# Mutating a minibinder against the HIP1R ENTH domain

The target was the ENTH domain of human Huntingtin-interacting protein 1-related protein: EREQFDKTQAISISKAINTQEAPVKEKHARRIILGTHHEKGAFTFWSYAIGLPLPSSSILSWKFCHVLHKVLRDGHPNVLHDCQRYRSNIREIGDLWGHLHDRYGQLVNVYTKLLLTKISFHLKHPQFP

The starting design was a 73-residue minibinder: MIFTSEQLRSMDLIQLAMAGVRLVQALSEASGEEAREIKREIAEVSALLKNLPLDDPEVKQEIDQFADALVRW

The site was largely helical. Binder helix 2 lay along target L107, V110, L114 and F121, while helix 4 and the tail ran from the target's E21–P23 loop, past its W62 and H66, to its K118. Below, residues belong to the binder unless assigned to the target.

All structures and binding outcomes here are predictions, with no affinity measurements behind them. Each variant was compared with the parent sequence, meaning the best design up to that point.

## E58L

E58 in helix 4 touched target E21 and P23 and hydrogen-bonded to the target A22 backbone. Leucine was predicted to be tolerated, and the parent sequence stayed. L58 met target P23 and W62; relief from the negative charge of target E21 may have offset the lost bond.

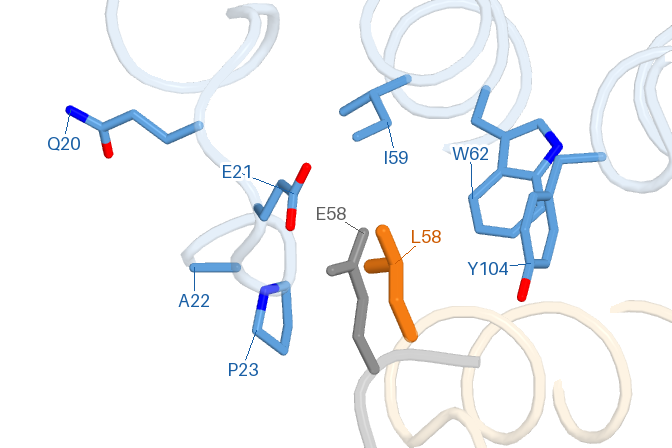
E58L near target E21, P23 and W62, with the old side chain gray, the new one orange and target residues blue. Here and below, any dashes link polar atoms that lie close in one sampled model; only those that persist from model to model count as bonds in the text.

## A17Y and A69G

A17 in helix 2 touched target V110; A69 in helix 4 touched target H69 and bonded through its backbone to target K118. The pair ranked lower. No reliable binding arrangement emerged, and neither mutation could be blamed individually.

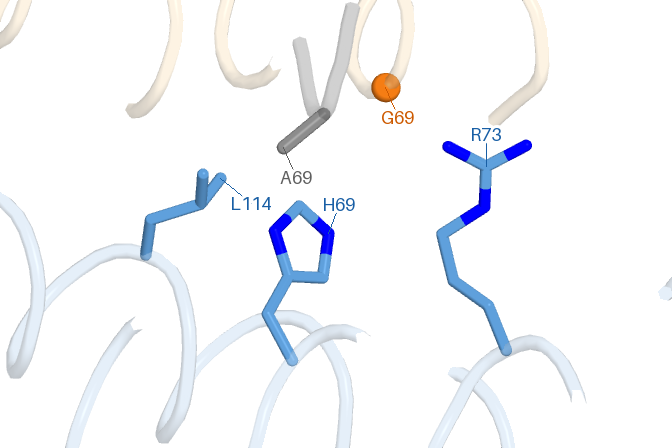
A69G beside target H69, R73 and L114.

## W73Q

The terminal W73 rested against target L72, R73, K118, I119 and H122. Glutamine was predicted to be damaging. The binder's placement became uncertain, perhaps because a smaller polar group could not replace the broad aromatic surface.

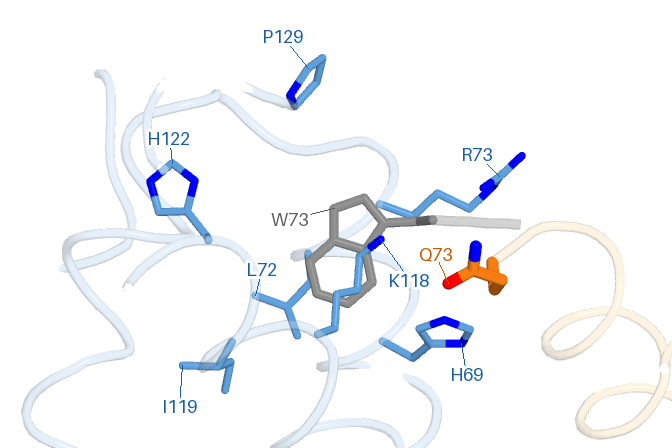
W73Q among target L72, K118, I119 and H122.

## R72K

R72 in the tail lay near the like-charged target R73, its backbone bonded to target K118. Lysine left the ranking unchanged and was not kept. The bond persisted, as expected for an interaction that needs no particular side chain.

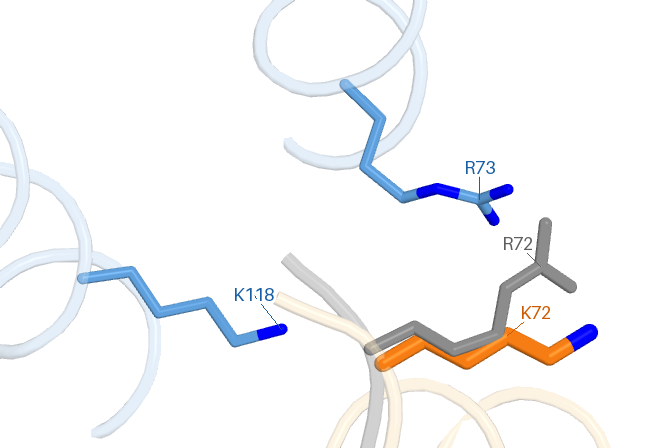
R72K with target R73 and K118.

## L13A

L13 in helix 2 leaned on target L107. Trimming it to alanine was predicted to be tolerated, without displacing the parent sequence. A13 made no consistent target contact, suggesting that this packing was dispensable.

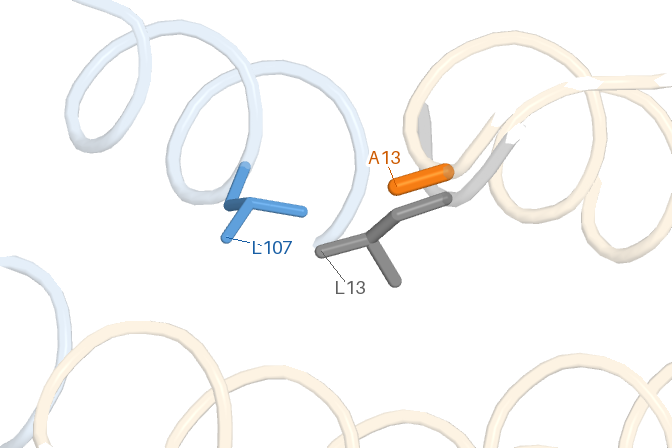
L13A opposite target L107.

## M18W

M18 in helix 2 lay against target K113. With tryptophan there, the variant ranked lower. The complex could not be modelled with confidence; a rigid double ring may have fitted poorly where flexible methionine had sat.

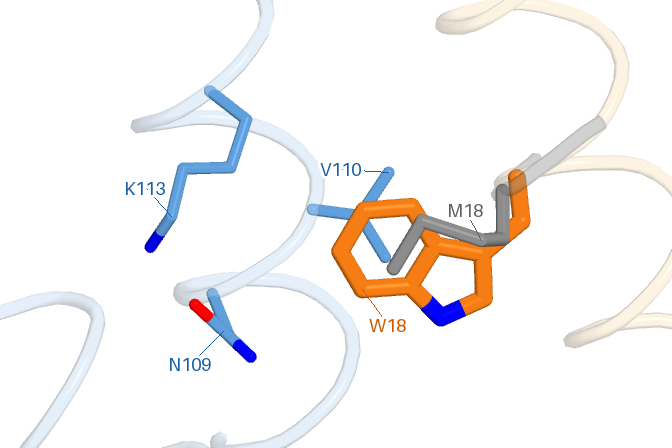
M18W near target N109, V110 and K113.

## E62T

E62 in helix 4 touched and hydrogen-bonded to target W62 and H66. Threonine ranked level and was set aside. The binder shifted, placing T62 against target W62 and Y104, which possibly compensated for the lost bonds.

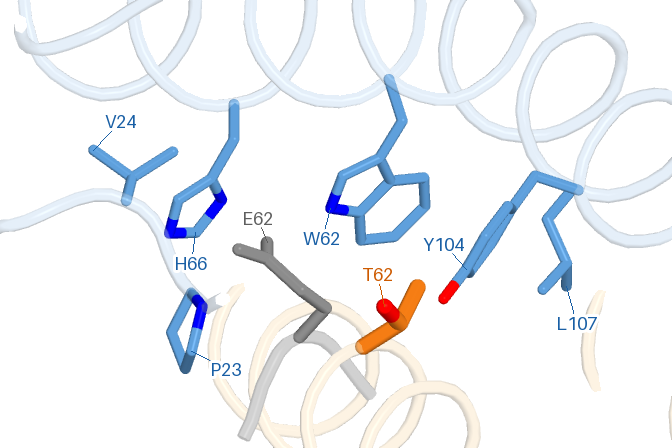
E62T with target W62, H66 and Y104.

## F66V

F66 in helix 4 nestled among target W62, V110, Y111 and L114. The change to valine was predicted to be damaging and left the binding geometry unresolved. Although hydrophobic, valine was probably too short to span this patch.

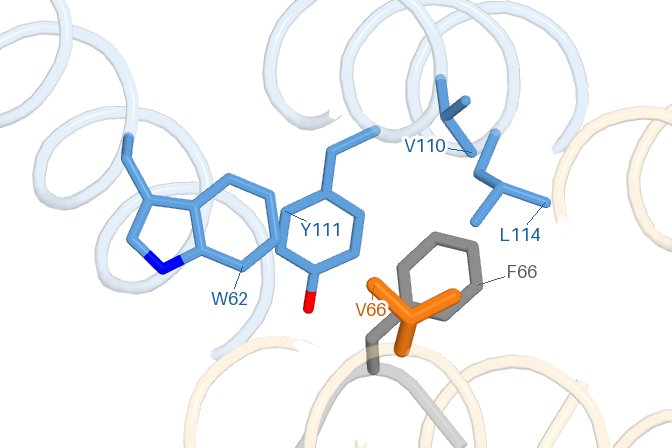
F66V amid target W62, V110, Y111 and L114.

## E62T and W73F

E62 bonded to target W62 and H66, while W73 reached target L72, I119 and their neighbors. Mutating both made little difference to the ranking, so neither mutation was retained. T62 hydrogen-bonded to target Y104, and F73 settled against target L114, T117, K118 and F121. Unlike glutamine, another aromatic residue apparently sufficed at the tail.

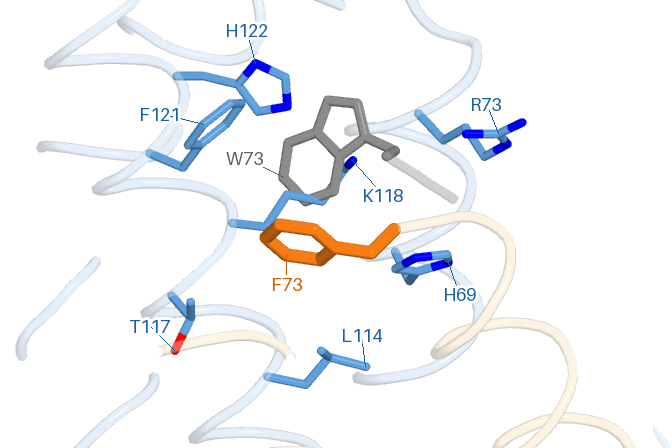
W73F near target L114, K118 and F121.

## E58L and A69G

E58 sat beside the acidic target E21, and A69 against target H69. This combination ranked far higher and became the parent sequence. L58 contacted target E21, A22, I59 and W62, while G69 kept the backbone bond to target K118.

Since E58L alone had been neutral, the gain needed glycine, which was never tested alone. Removing a methyl group may have let helix 4 settle so that leucine reached more hydrophobic surface.

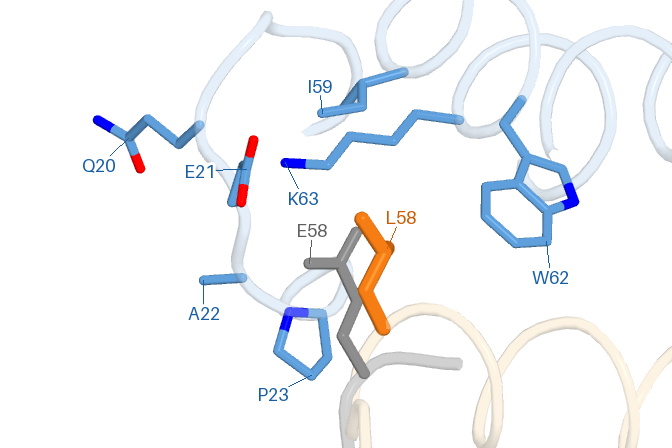
E58L beside target E21, A22, I59 and W62.

## A17Y

A17 offered only a methyl group to target V110. Tyrosine was predicted to be strongly advantageous and was carried forward. Y17 covered both target L107 and V110, probably burying more nonpolar surface. The earlier, lower-ranking A17Y and A69G variant differed from this one only in retaining E58, so these positions appeared to depend on one another.

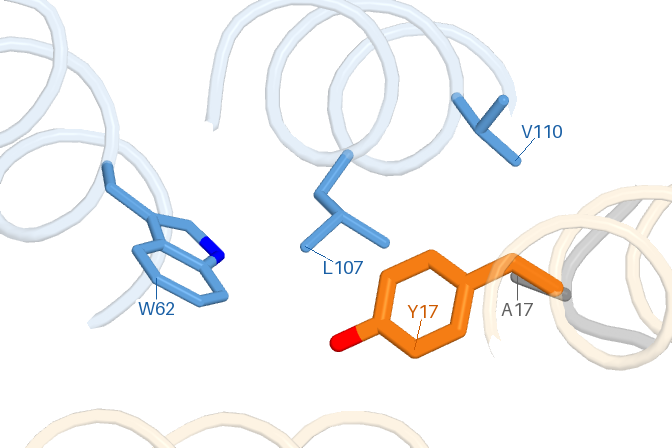
A17Y facing target W62, L107 and V110.

## W73F

In the new parent sequence, W73 touched target F121 and bonded through its backbone to target H122. Phenylalanine ranked about equally, and tryptophan stayed. F73 met target F121, H122 and F128, again suggesting that either aromatic side chain could serve.

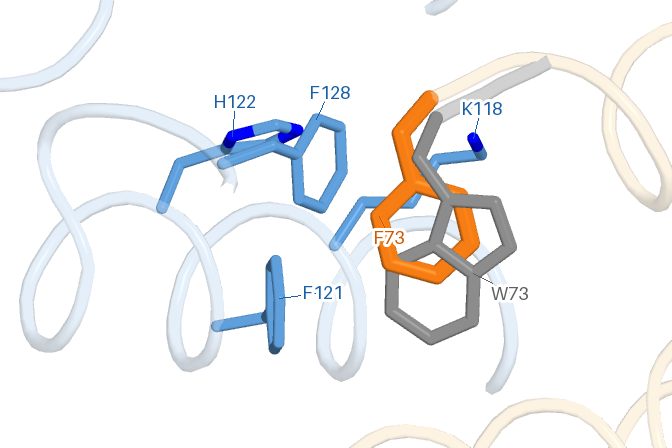
W73F with target F121, H122 and F128.

## Q61V

Q61 in helix 4 touched target P23, V24 and H66, hydrogen-bonding to the target's E26 and V24 backbone. Valine was predicted to be tolerated but was not adopted. It kept only target P23, so glutamine's bonds apparently added little net benefit.

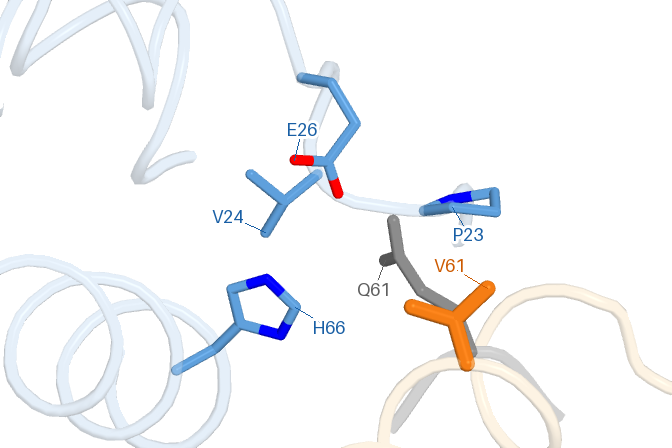
Q61V near target P23, V24 and E26.

## Q65S

Q65 in helix 4 stretched across target H66, H69 and K70, bonding to that H69. The serine variant ranked lower. S65 hydrogen-bonded to target H69 and Y111 but lost the packing, implying that side-chain length mattered alongside polarity.

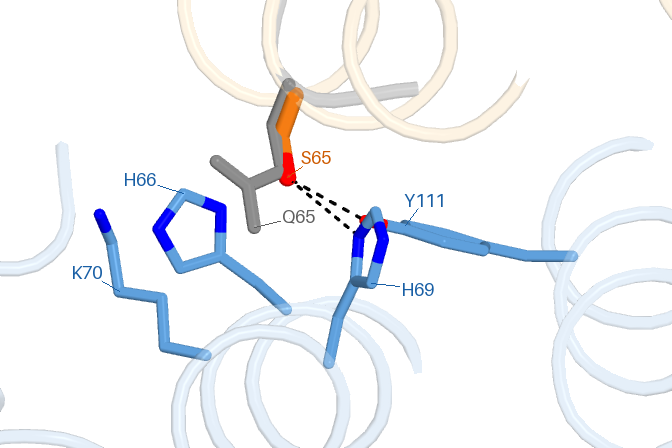
Q65S among target H66, H69, K70 and Y111.

## E62A

E62 lay against target W62 and H66 and bonded to the latter. Alanine was predicted to be severely damaging. A62 retained only target W62, and L13 and I14 lost contact with target L107. Unlike threonine earlier, alanine offered no polar group and little bulk, which may have unsettled the wider interface.

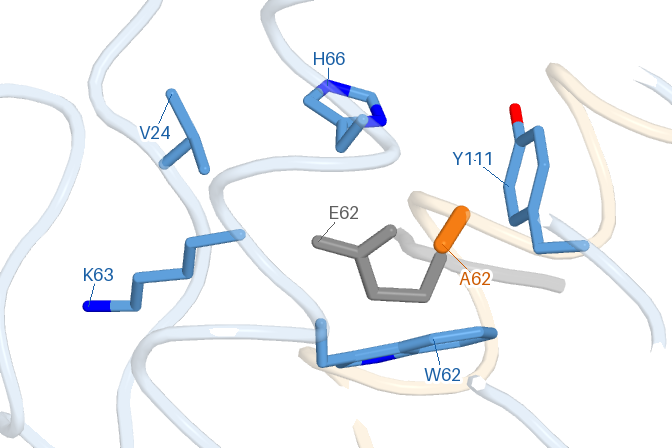
E62A beside target W62 and H66.

## L58W

L58 touched target E21, A22 and I59. Tryptophan ranked slightly higher and entered the parent sequence. W58 preserved those contacts and added target P23, W62, K63 and Y104. Its larger ring probably filled the site better, though contacts lost by neighboring P57 and V59 may have limited the gain.

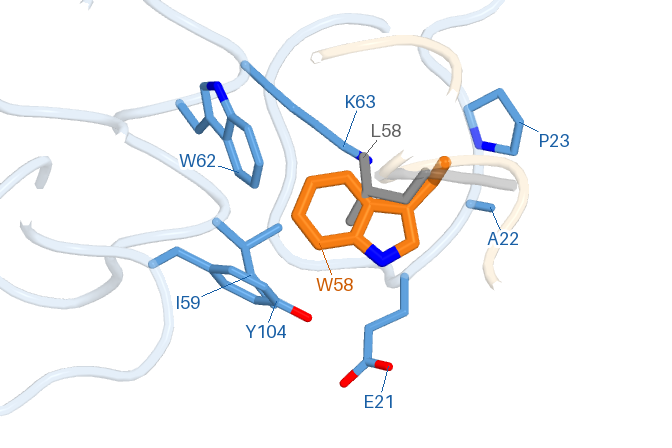
L58W among target P23, I59, W62, K63 and Y104.

## V24H and Q61L

Binder V24 in helix 2 touched target L114, while Q61 touched target P23, V24 and H66. Together, the mutations were predicted to be damaging. H24 still met target L114, and L61 kept only target P23. A polar ring may have suited the target leucine poorly, but neither mutation was tested separately.

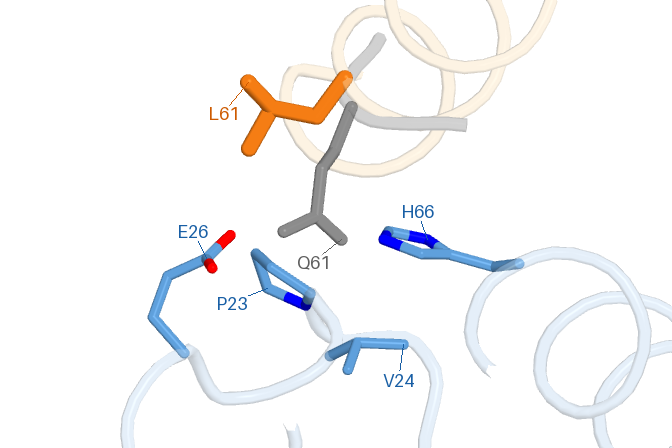
Q61L near target P23, V24 and H66.

## E62Y

E62 still contacted target W62 and bonded to target H66. Tyrosine produced no clear change in rank, so glutamate remained. Y62 kept both neighbors, added target P23, V24 and K63, and bonded to the target backbone at A22 and V24. It plausibly supplied replacement interactions that alanine could not.

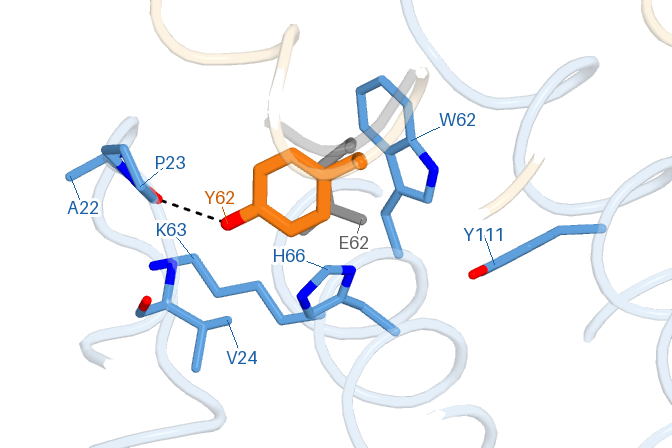
E62Y with target A22, V24, W62 and H66.

## Q61M

Q61 touched target P23, V24 and H66 and bonded to the target V24 backbone. Methionine was predicted to be tolerated, leaving the parent sequence in place. M61 rested on target P23 and H66 without that bond, which again seemed optional.

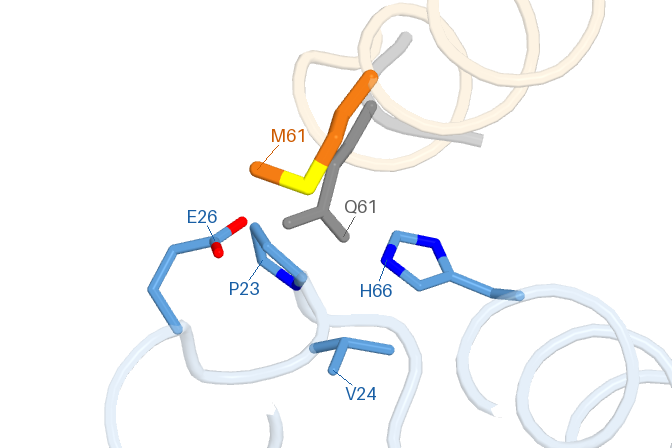
Q61M beside target P23, V24 and H66.

## The final design: A17Y, E58W and A69G

The best design ranked far higher than the start and had a confidently modelled interface: MIFTSEQLRSMDLIQLYMAGVRLVQALSEASGEEAREIKREIAEVSALLKNLPLDDPWVKQEIDQFADGLVRW

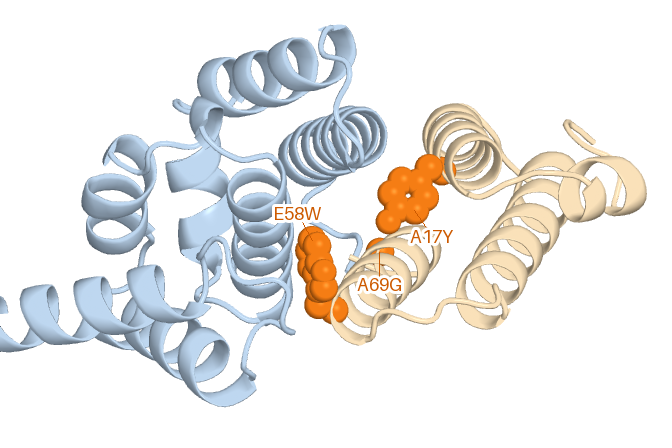
The final complex, with the target pale blue, the binder pale orange and the changed side chains as orange spheres.

## What this target wants from a binder

The predictions favored aromatic coverage of the target's hydrophobic surface: Y17 over target L107 and V110, F66 against target V110, Y111 and L114, and tryptophan or phenylalanine at position 73. At position 58, near target I59 and W62, they favored leucine or, slightly more, tryptophan. Context mattered: L58 helped only with G69, and Y17 with G69 fared well only once E58 had been replaced.

Around target H66 and H69, the predictions preferred the reach of Q65 and a residue at position 62 capable of both packing and hydrogen bonding, such as glutamate or tyrosine. Positions 13, 61 and 72 accepted the single mutations tried. The changes to avoid were M18W, E62A, Q65S, F66V, W73Q and the pairing of V24H with Q61L.